The target is a DNA replication complex GINS family protein from an unclassified Thermococcus.

Target sequence: MSEPFVPVKFLVSVGDYKEGMMYLIEPEVAKVLWTVGAVEVIDEIGKMVGEVDRAVMEEKESEPLTELPKNLYERAEFWIWYTEEYIRRNSRRAPVDDINVRLAKLANLKKKLRTLRAIRLRKILTTAMLRPHSDGILARLTPEEAEVYEYLSTVVERWLG

Starting antibody Fv, with its heavy (H:) and light (L:) chains each numbered sequentially: VH: DVQLQQSGAELVRPGASVKLSCKASGYTGEDIMFHWVKQTPVHGLEWIGAIIMELGILAYSQKFKGKATKTADKSSSTAYMELRSLTSEDSAVYYCTIWNFNTNDFAYWGQGTLVTVSS VL: DIVMTQSPKSMSMSVGERVTLSCKASENINNGISWYQQKPEQSPKLLIYGDSDRHTGVPDRFTGSGSATDFTLTLSSVQAEDLADYYCGQDYHLPKTFGAGTKLELK

Co-folded model of the target and the binder:
């Protein structure tokens, strides 16, 4: 189970969660409960865009990899999922302005996230070239990035001998 | 095809308890969300609650909290509902149904279980 | 809770007539409405979901339509086998709620 980071308001009581109260819950649970109508998701895609944008700017200004906010990629993936599903369920009936604003935020988040991944990948590649299998970089990598780094380190060592 | 087989009719006395079952077959999704619905002539169709089998999550209508206890057996794809402290107001047909996550509706219904509470 | 108001309570029709059933939600449910058919001593059967999509095997004569809070189920030409109670239900929020039903009778 992932960390509980999705803000929701319960529309009915579910287990120990009380109707009418707000909680942070795990994204896996939030997806199911929102799909069936048990919760209202408090939409934070705008906040997520701002966080990713700040991470991009900090990454551009830093030669070494920056330390990302906790679970940044996982949180961004949830807001992409939520916004895509909201649009899919509501595109025929919701006000056009609401859908267009959500589409704009979604596109912006995806673009900024791709930018961040690209900048960090360049730094990961460079580090694998110069310092393969270094422990010093690991604290600044996500688990996915750490796997990429170790694979690249192995390739580099084999190639250079 | 998805099929839901519910337990048979119950004739019970006031104050007793009854445990209803609903077995799903032919369901191929990753998670099964069973819902229970009560039907009476006076109140029509009333949602009681749900259980999400994989997550072990229970949702309740506040009206039925304390009256209905829901459990499930993942290995047999069977949901159970126990009705306690029965009164004549609990006499009804009880349906189980499975939520379709692709269409967001109740596509699959059991045949219903008639519960009759009589003195 | 979202209240679903269904009308009429009942109607009598001849085979081949066009029938329109109404369902009104107490708040915006987007396209989260479904229509069910229930024949005597049977469980409900899904006809329409997502306001206008037919469930597999449902004849073309059943058409769902509507907007936000006002929804209709139309039978273009009633058949004898269409004798049943018809319910709308909202799938937008828990608790799931249903209309009181419309009884369709022949003659």
């Amino acid at each position: 189970m992932s960390e509980p980071f999705v803000p929701v308001k319960f529309l009915v009581s579910v287990g120990d969660y009380k109707e009418g109260m707000m909680y942070l819950i795990e994204p896996e649970v939030a997806k199911v409960l929102w799909t069936v109508g048990a919760v209202e998701v408090i939409d934070e895609i705008g906040k997520m865009v701002g966080e990713v944008d700040r991470a991009v700017m900090e990454e551009k200004e830093s030669e070494p990899l920056t330390e990302l906010p906790k679970n940044l990629y996982e949180r961004a993936e949830f807001w992409i999922w939520y916004t895509e599903e909201y649009i899919r369920r509501n595109s025929r009936r919701a006000p056009v302005d609401d859908i267009n604003v959500r589409l704009a935020k979604l596109a912006n988040l995806k673009k900024k996230l791709r930018t961040l991944r690209a900048i960090r990948l360049r730094k990961i590649l460079t580090t694998a070239m110069l310092r393969p299998h270094s422990d010093g970089i690991l604290a600044r990598l996500t688990p996915e990035e750490a796997e990429v780094y170790e694979y690249l380190s192995t390739v580099v060592e084999r190639w250079l001998g | 095809d998805v099929q839901l087989q519910q337990s048979g009719a119950e004739l019970v006395r006031p104050g007793a308890s009854v445990k209803l079952s609903c077995k799903a077959s032919g369901y191929t999704g990753e998670d099964i969300m069973f819902h229970w619905v009560k039907q009476t002539p006076v109140h029509g169709l009333e949602w009681i609650g749900a259980i999400i089998m994989e997550l072990g999550i229970l949702a309740y209508s506040q009206k039925f909290k304390g009256k209905a206890t829901k459990t499930a057996d993942k290995s047999s794809s069977t949901a159970y509902m126990e009705l306690r402290s029965l009164t004549s107001e609990d006499s009804a047909v009880y349906y189980c149904t499975i939520w379709n996550f692709n269409t967001n509706d109740f596509a699959y219904w059991g045949q219903g279980t008639l519960v009759t509470v009589s003195s | 809770d979202i209240v679903m108001t269904q009308s009429p309570k009942s109607m009598s029709m001849s085979v081949g007539e066009r029938v329109t059933l109404s369902c009104k939600a107490s708040e915006n449910i987007n396209n989260g409405i479904s229509w069910y058919q229930q024949k005597p001593e049977q469980s409900p059967k899904l006809l329409i979901y997502g306001d206008s999509d037919r469930h597999t095997g449902v004849p073309d004569r059943f058409t769902g339509s509507g907007s936000a809070t006002d929804f209709t189920l139309t039978l273009s030409s009633v058949q004898a086998e269409d004798l049943a109670d018809y319910y709308c239900g909202q799938d937008y929020h828990l608790p799931k709620t249903f209309g009181a039903g419309t009884k369709l009778e022949l003659k």

Every structure and binding outcome described here comes from prediction rather than measurement.

The first design puts leucine in place of H:Asn104, in CDR-H3, and predicted binding is essentially unchanged. The asparagine only grazes the target's Thr35 and Arg89, whereas leucine rests against Arg89. Nearby, H:Phe101 gains contact with Thr35, but L:Asn30 stops packing against the target's Asn90. These shifts may cancel out, and the starting sequence remains the baseline.

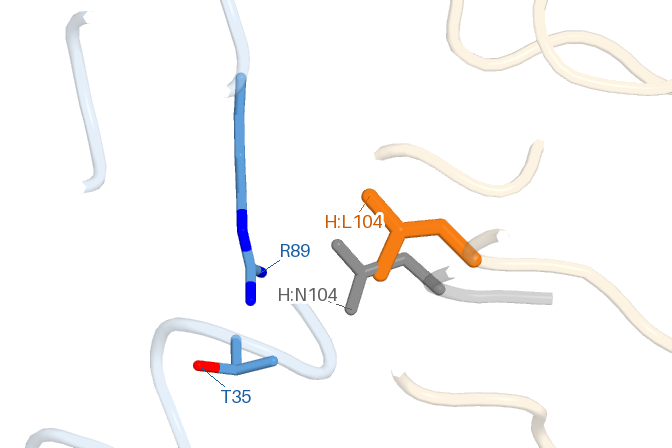
Leucine in place of H:Asn104 near the target's Thr35 and Arg89, with the old side chain gray, the new one orange and target residues blue. Here and below, any dashes link polar atoms that lie close in one sampled model; some don't hold up in repeat predictions, and the text doesn't count them.

Serine in place of L:Leu94, in CDR-L3, is predicted to weaken binding. The leucine nestles against the target's Val12, Gly37 and Ala38, and its backbone hydrogen-bonds to that of Gly37. With serine, the antibody has no reliable placement on the target. A small polar side chain probably cannot fill this nonpolar site, so leucine stays.

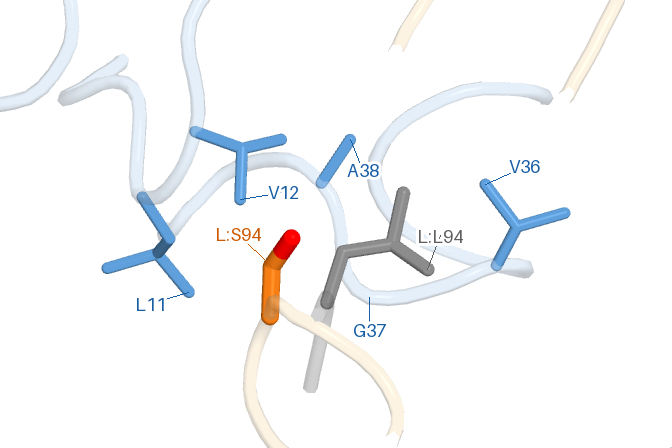
Serine in place of L:Leu94, overlaid on the baseline pose near the target's Val12, Gly37 and Ala38.

The next design combines alanine in place of H:Met33, tryptophan in place of H:Phe101 and histidine in place of L:Lys96. The predicted effect is negative. All three original residues meet the target's Val36: methionine and phenylalanine pack against it, the latter also reaching Val32, and lysine hydrogen-bonds to its backbone. The variant's pose is uncertain. Reshaping so much around one valine may spoil the fit, though no single substitution can be blamed.

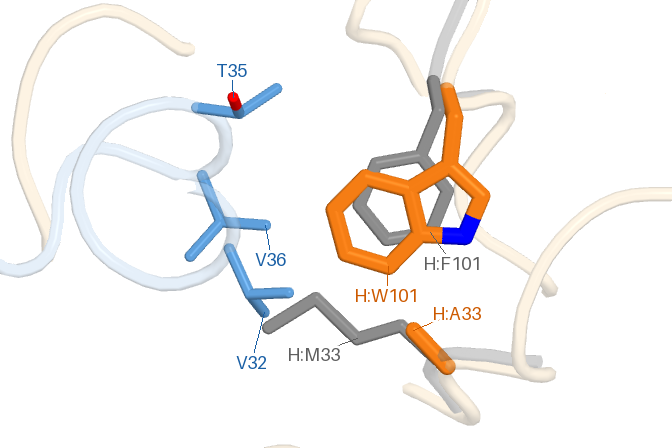
Tryptophan in place of H:Phe101 and alanine in place of H:Met33, with the target's Val32, Thr35 and Val36.

With glutamate in place of H:Leu58, asparagine in place of H:Trp99 and proline in place of H:Asn104, the antibody is predicted to bind worse. In the baseline, H:Leu58 pairs backbone to backbone with the target's Gly15, H:Trp99 covers Val36, and H:Asn104 hardly engages. No dependable complex emerges for the variant. Losing the large aromatic ring is a plausible cause, but proline could also distort CDR-H3. None of the three is kept.

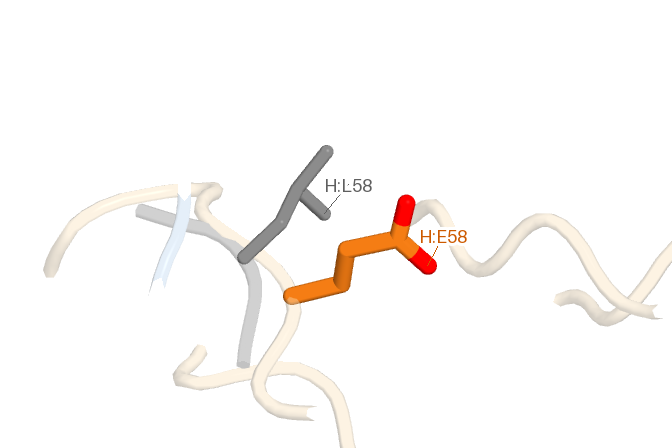
Glutamate in place of H:Leu58, with no target residue close enough to be drawn.

Valine in place of H:Ile57, methionine in place of L:Asn30 and threonine in place of L:Leu94 are together predicted to destabilize the complex. The isoleucine packs against the target's Val29, the asparagine hydrogen-bonds to Asn90, and the leucine occupies the site by Val12. The new contacts cannot be read with confidence. Threonine, like serine, is shorter and more polar than leucine, which could account for the loss, although the other two may contribute.

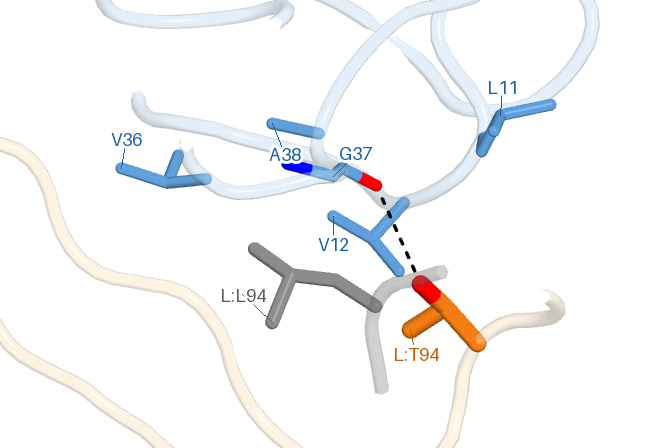
Threonine in place of L:Leu94, with the target's Val12, Gly37 and Ala38.

Arginine in place of H:Phe106, in CDR-H3, is predicted to strengthen binding greatly. Neither side chain makes a lasting contact with the target, so the contacts do not explain the gain. An indirect effect on the loop's shape, or on how the two antibody chains sit together, is possible. This design becomes the baseline.

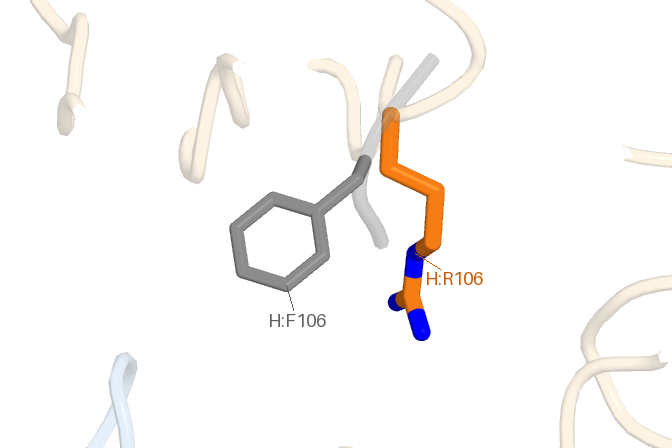
Arginine in place of H:Phe106, with no target residue near enough to be shown.

Another design has tyrosine in place of H:Trp99, aspartate in place of L:Leu94 and leucine in place of L:Pro95. The predicted effect is strongly negative. The tryptophan lies against the target's Val36, while the original leucine and proline both press on Val12. The variant finds no convincing pose. Burying a charge at this nonpolar site would be costly, and removing proline may loosen CDR-L3, but these effects cannot be separated from that of the smaller ring.

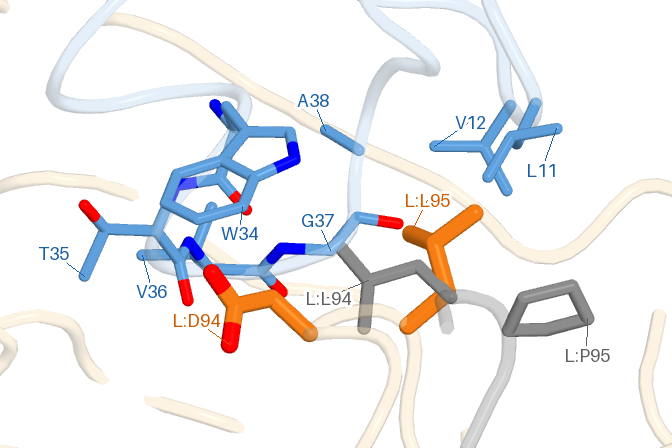
Aspartate in place of L:Leu94 and leucine in place of L:Pro95, overlaid on the baseline pose near the target's Val12, Val36, Gly37 and Ala38.

Lysine in place of L:Asn30, in CDR-L1, is predicted to weaken binding. The asparagine hydrogen-bonds to the target's Asn90 and leans on Arg93. Lysine still touches Asn90 but keeps neither of those interactions. It also brings positive charge to an arginine-rich stretch of the target, which probably adds to the cost. Asparagine is retained.

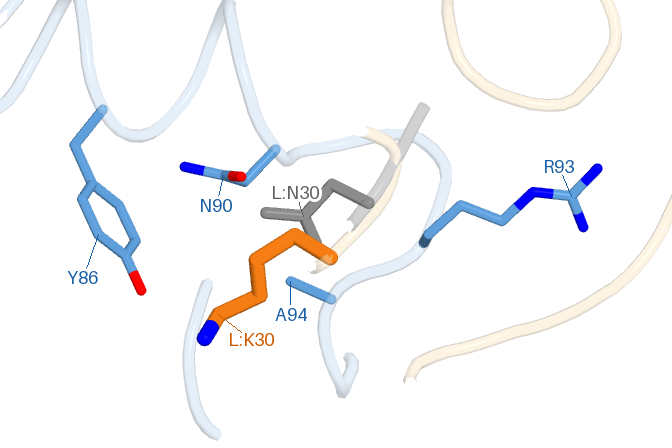
Lysine in place of L:Asn30, with the target's Asn90 and Arg93.

A design carrying serine in place of H:Leu58, tyrosine in place of L:His93 and isoleucine in place of L:Leu94 is predicted to bind much worse. The original residues supply, respectively, the backbone bond to the target's Gly15, packing on Leu11, and the fit against Val12, Gly37 and Ala38. The variant cannot be positioned with any certainty. Isoleucine is as hydrophobic as leucine but branches closer to the backbone, so shape may matter here, though the other two substitutions cloud that reading.

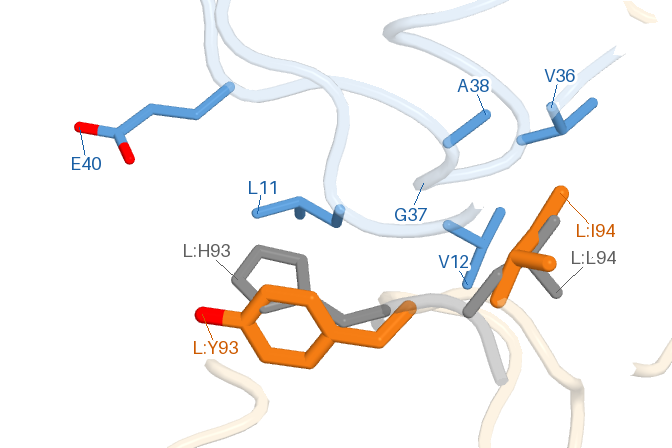
Isoleucine in place of L:Leu94 and tyrosine in place of L:His93, with the target's Leu11, Val12, Gly37 and Ala38.

Glutamate in place of L:Asn31, in CDR-L1, leaves predicted binding about where it was. The asparagine only brushes the target's Arg89 and Arg93. Glutamate packs against Arg92 and Arg93, forms a salt bridge with Arg92 and hydrogen-bonds to its backbone. Such polar contacts may only repay the cost of shedding water, a reminder that added contacts need not mean a better design. The baseline stands.

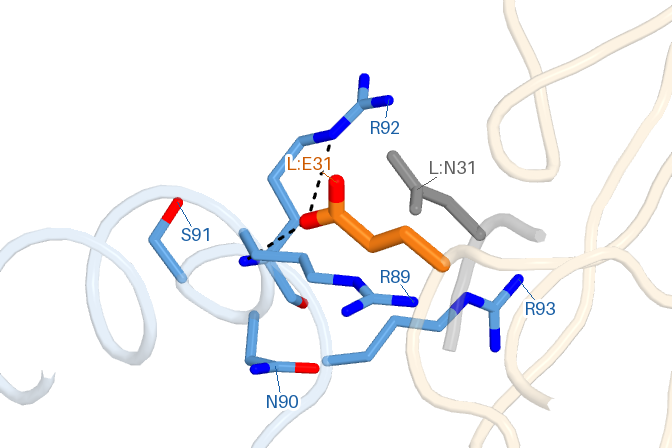
Glutamate in place of L:Asn31, with the target's Arg89, Arg92 and Arg93.

With valine in place of L:Leu94, the complex is predicted to be sharply destabilized. Leucine's packing on the target's Val12, Gly37 and Ala38 gives way to an unresolved binding mode. Because this substitution comes alone, it suggests that being nonpolar is not enough: the site seems to need leucine's reach and branching pattern. Valine is discarded.

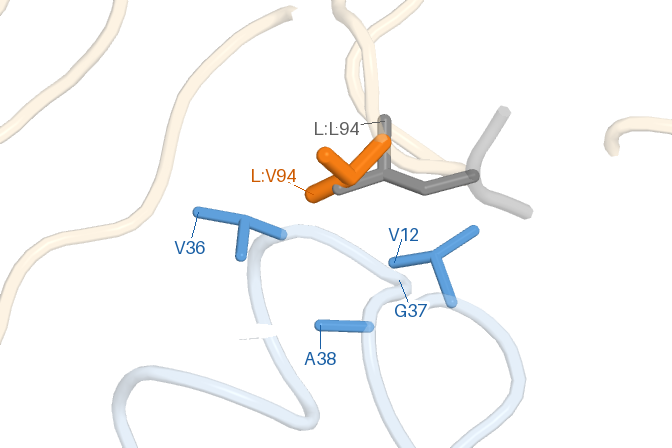
Valine in place of L:Leu94, with the target's Val12, Gly37 and Ala38.

For serine in place of L:Asn30, the predicted effect is neutral. The hydrogen bond to the target's Asn90 is exchanged for one to the backbone of Arg89, and packing on Arg93 persists. Set beside lysine, this suggests that a small, uncharged hydrogen-bonding residue suits the position, whichever partner it finds. The baseline keeps asparagine.

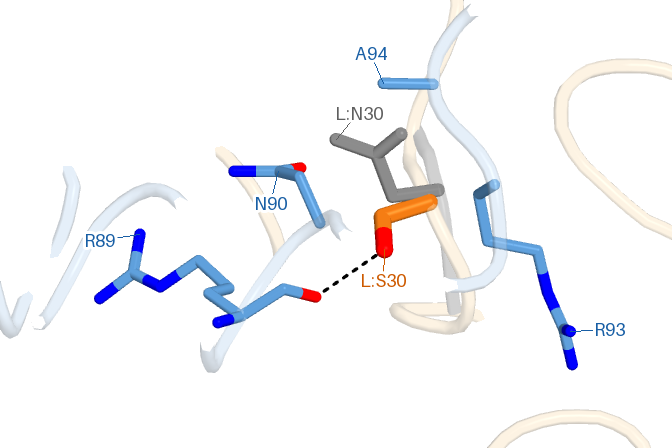
Serine in place of L:Asn30, with the target's Arg89, Asn90 and Arg93.

Tyrosine in place of H:Phe101, in CDR-H3, is predicted to bind better. Both rings lie against the target's Val32, Thr35 and Val36, on the face of a helix. The added hydroxyl makes no identified hydrogen bond, so the reason for the gain is unclear; it may suit a ring edge that meets water. Tyrosine joins H:Arg106 in the baseline.

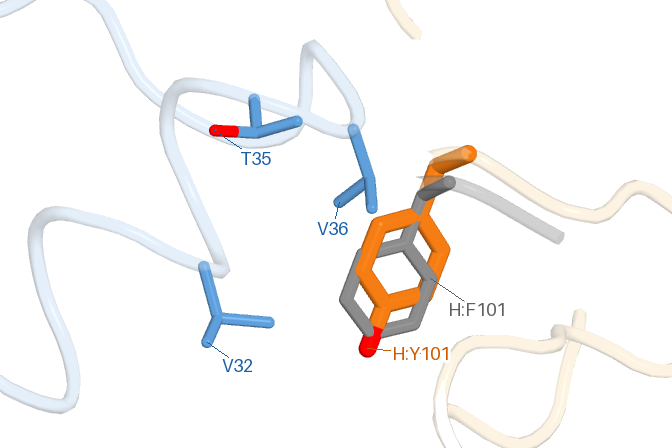
Tyrosine in place of H:Phe101, with the target's Val32, Thr35 and Val36.

Lysine in place of L:Asp51, in CDR-L2, has a negative predicted effect. The aspartate forms salt bridges with the target's Arg92 and Arg93, whereas lysine sets a positive charge beside Arg93. A hydrogen bond from the backbone of framework residue L:Gly66 to Arg93 also disappears. Trading attraction for repulsion is the likely cause, and aspartate stays.

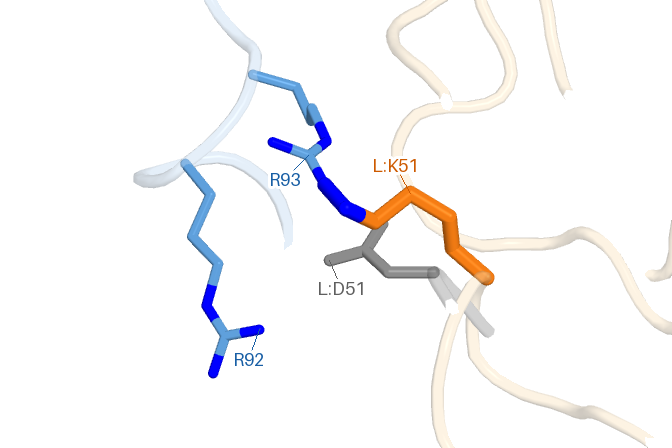
Lysine in place of L:Asp51, with the target's Arg92 and Arg93.

Glycine in place of L:Asn31 makes no appreciable difference to predicted binding. In this baseline the asparagine skims the target's Arg92 and Arg93, and glycine skims only Arg93. The L:Gly66 hydrogen bond is lost here too, with no evident penalty, which supports charge as the explanation at L:Asp51. Position L:31 appears tolerant, and the baseline is unchanged.

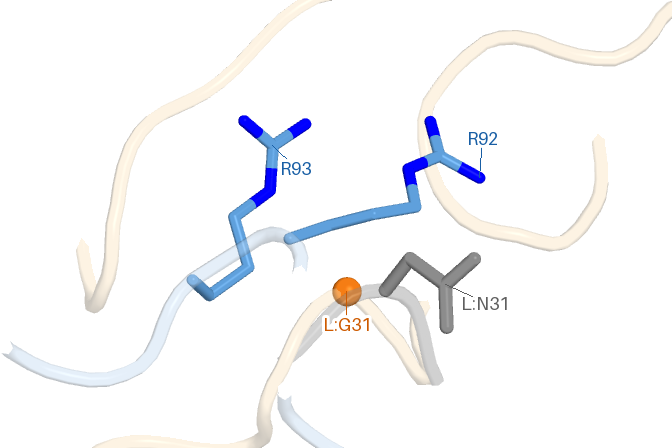
Glycine in place of L:Asn31, with the target's Arg92 and Arg93.

Proline in place of L:Leu94 is predicted to weaken binding severely, and no trustworthy pose remains. Proline cannot reproduce leucine's reach toward the target's Val12 and Ala38. Its ring also constrains the backbone and removes the amide hydrogen, which may disrupt the pairing with Gly37. Leucine again stays.

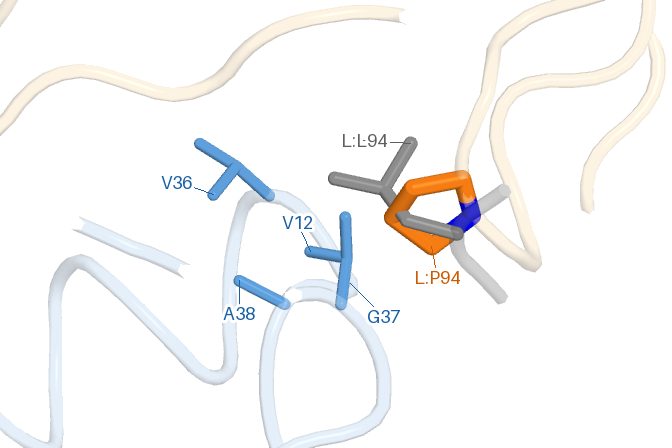
Proline in place of L:Leu94, with the target's Val12, Gly37 and Ala38.

Combining methionine in place of H:Ile57, glycine in place of L:Asn31 and arginine in place of L:His93 is predicted to stabilize the complex. Methionine packs on the target's Val14, as isoleucine does in the baseline, arginine takes over histidine's contact with Leu11, and glycine remains at the fringe of Arg93. Glycine alone was neutral, so the gain probably involves one or both of the others. Their long, flexible side chains may fit these nonpolar neighbors more closely, but the contacts do not settle it. All three are carried forward.

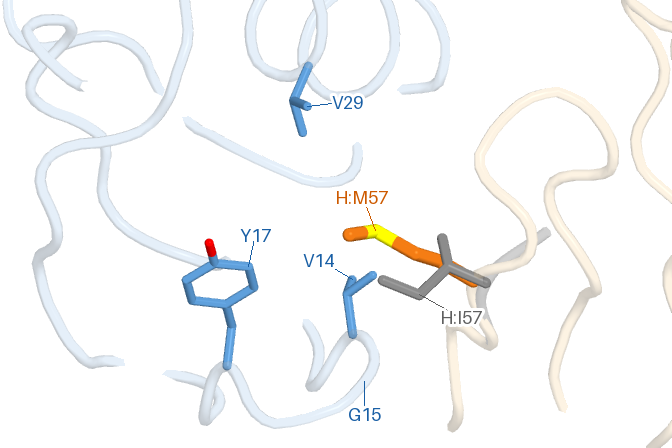
Methionine in place of H:Ile57, with the target's Val14, Gly15, Tyr17 and Val29.

This design, carrying H:Met57, H:Tyr101, H:Arg106, L:Gly31 and L:Arg93, is the best overall. It has a confidently modelled interface and is predicted to bind far better than the starting antibody.

Final sequence: VH: DVQLQQSGAELVRPGASVKLSCKASGYTGEDIMFHWVKQTPVHGLEWIGAIIMELGMLAYSQKFKGKATKTADKSSSTAYMELRSLTSEDSAVYYCTIWNYNTNDRAYWGQGTLVTVSS VL: DIVMTQSPKSMSMSVGERVTLSCKASENINGGISWYQQKPEQSPKLLIYGDSDRHTGVPDRFTGSGSATDFTLTLSSVQAEDLADYYCGQDYRLPKTFGAGTKLELK

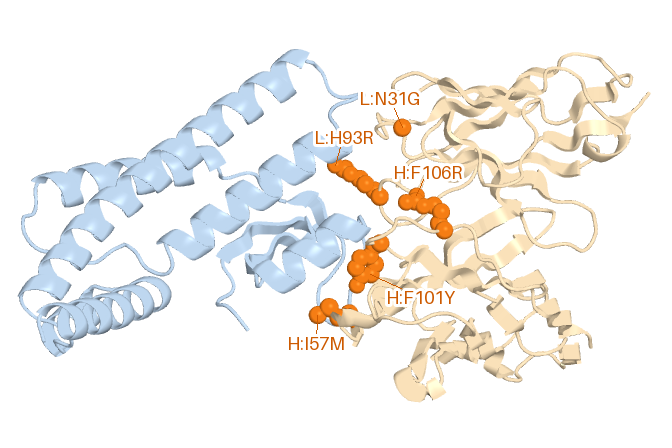
The whole final complex, with the target pale blue, the antibody pale orange and the side chains that differ from the start as orange spheres.

Against this target, the predictions favor nonpolar and aromatic cover for the helix bearing Val29, Val32, Leu33 and Val36. H:Met33, H:Leu55, H:Trp99 and H:Tyr101 provide it, with tyrosine preferred to phenylalanine at H:101. Beside that helix, the site formed by the target's Val12, Gly37 and Ala38 calls for leucine at L:94, flanked by L:Pro95. Every design that replaces this leucine is predicted to bind worse, so smaller, polar or differently branched residues are best avoided there.

The target's loop from Leu11 to Gly15 accepts long side chains at H:57 and L:93, and backbone hydrogen bonds from H:Leu58 and H:Tyr60. The arginine-rich stretch from Arg89 to Arg93 favors a negative charge at L:51 and a small, neutral hydrogen-bonding residue at L:30. Lysine should be avoided at both, while L:31 is permissive. The predictions also strongly favor arginine over phenylalanine at H:106, even though that position has no steady contact with the target.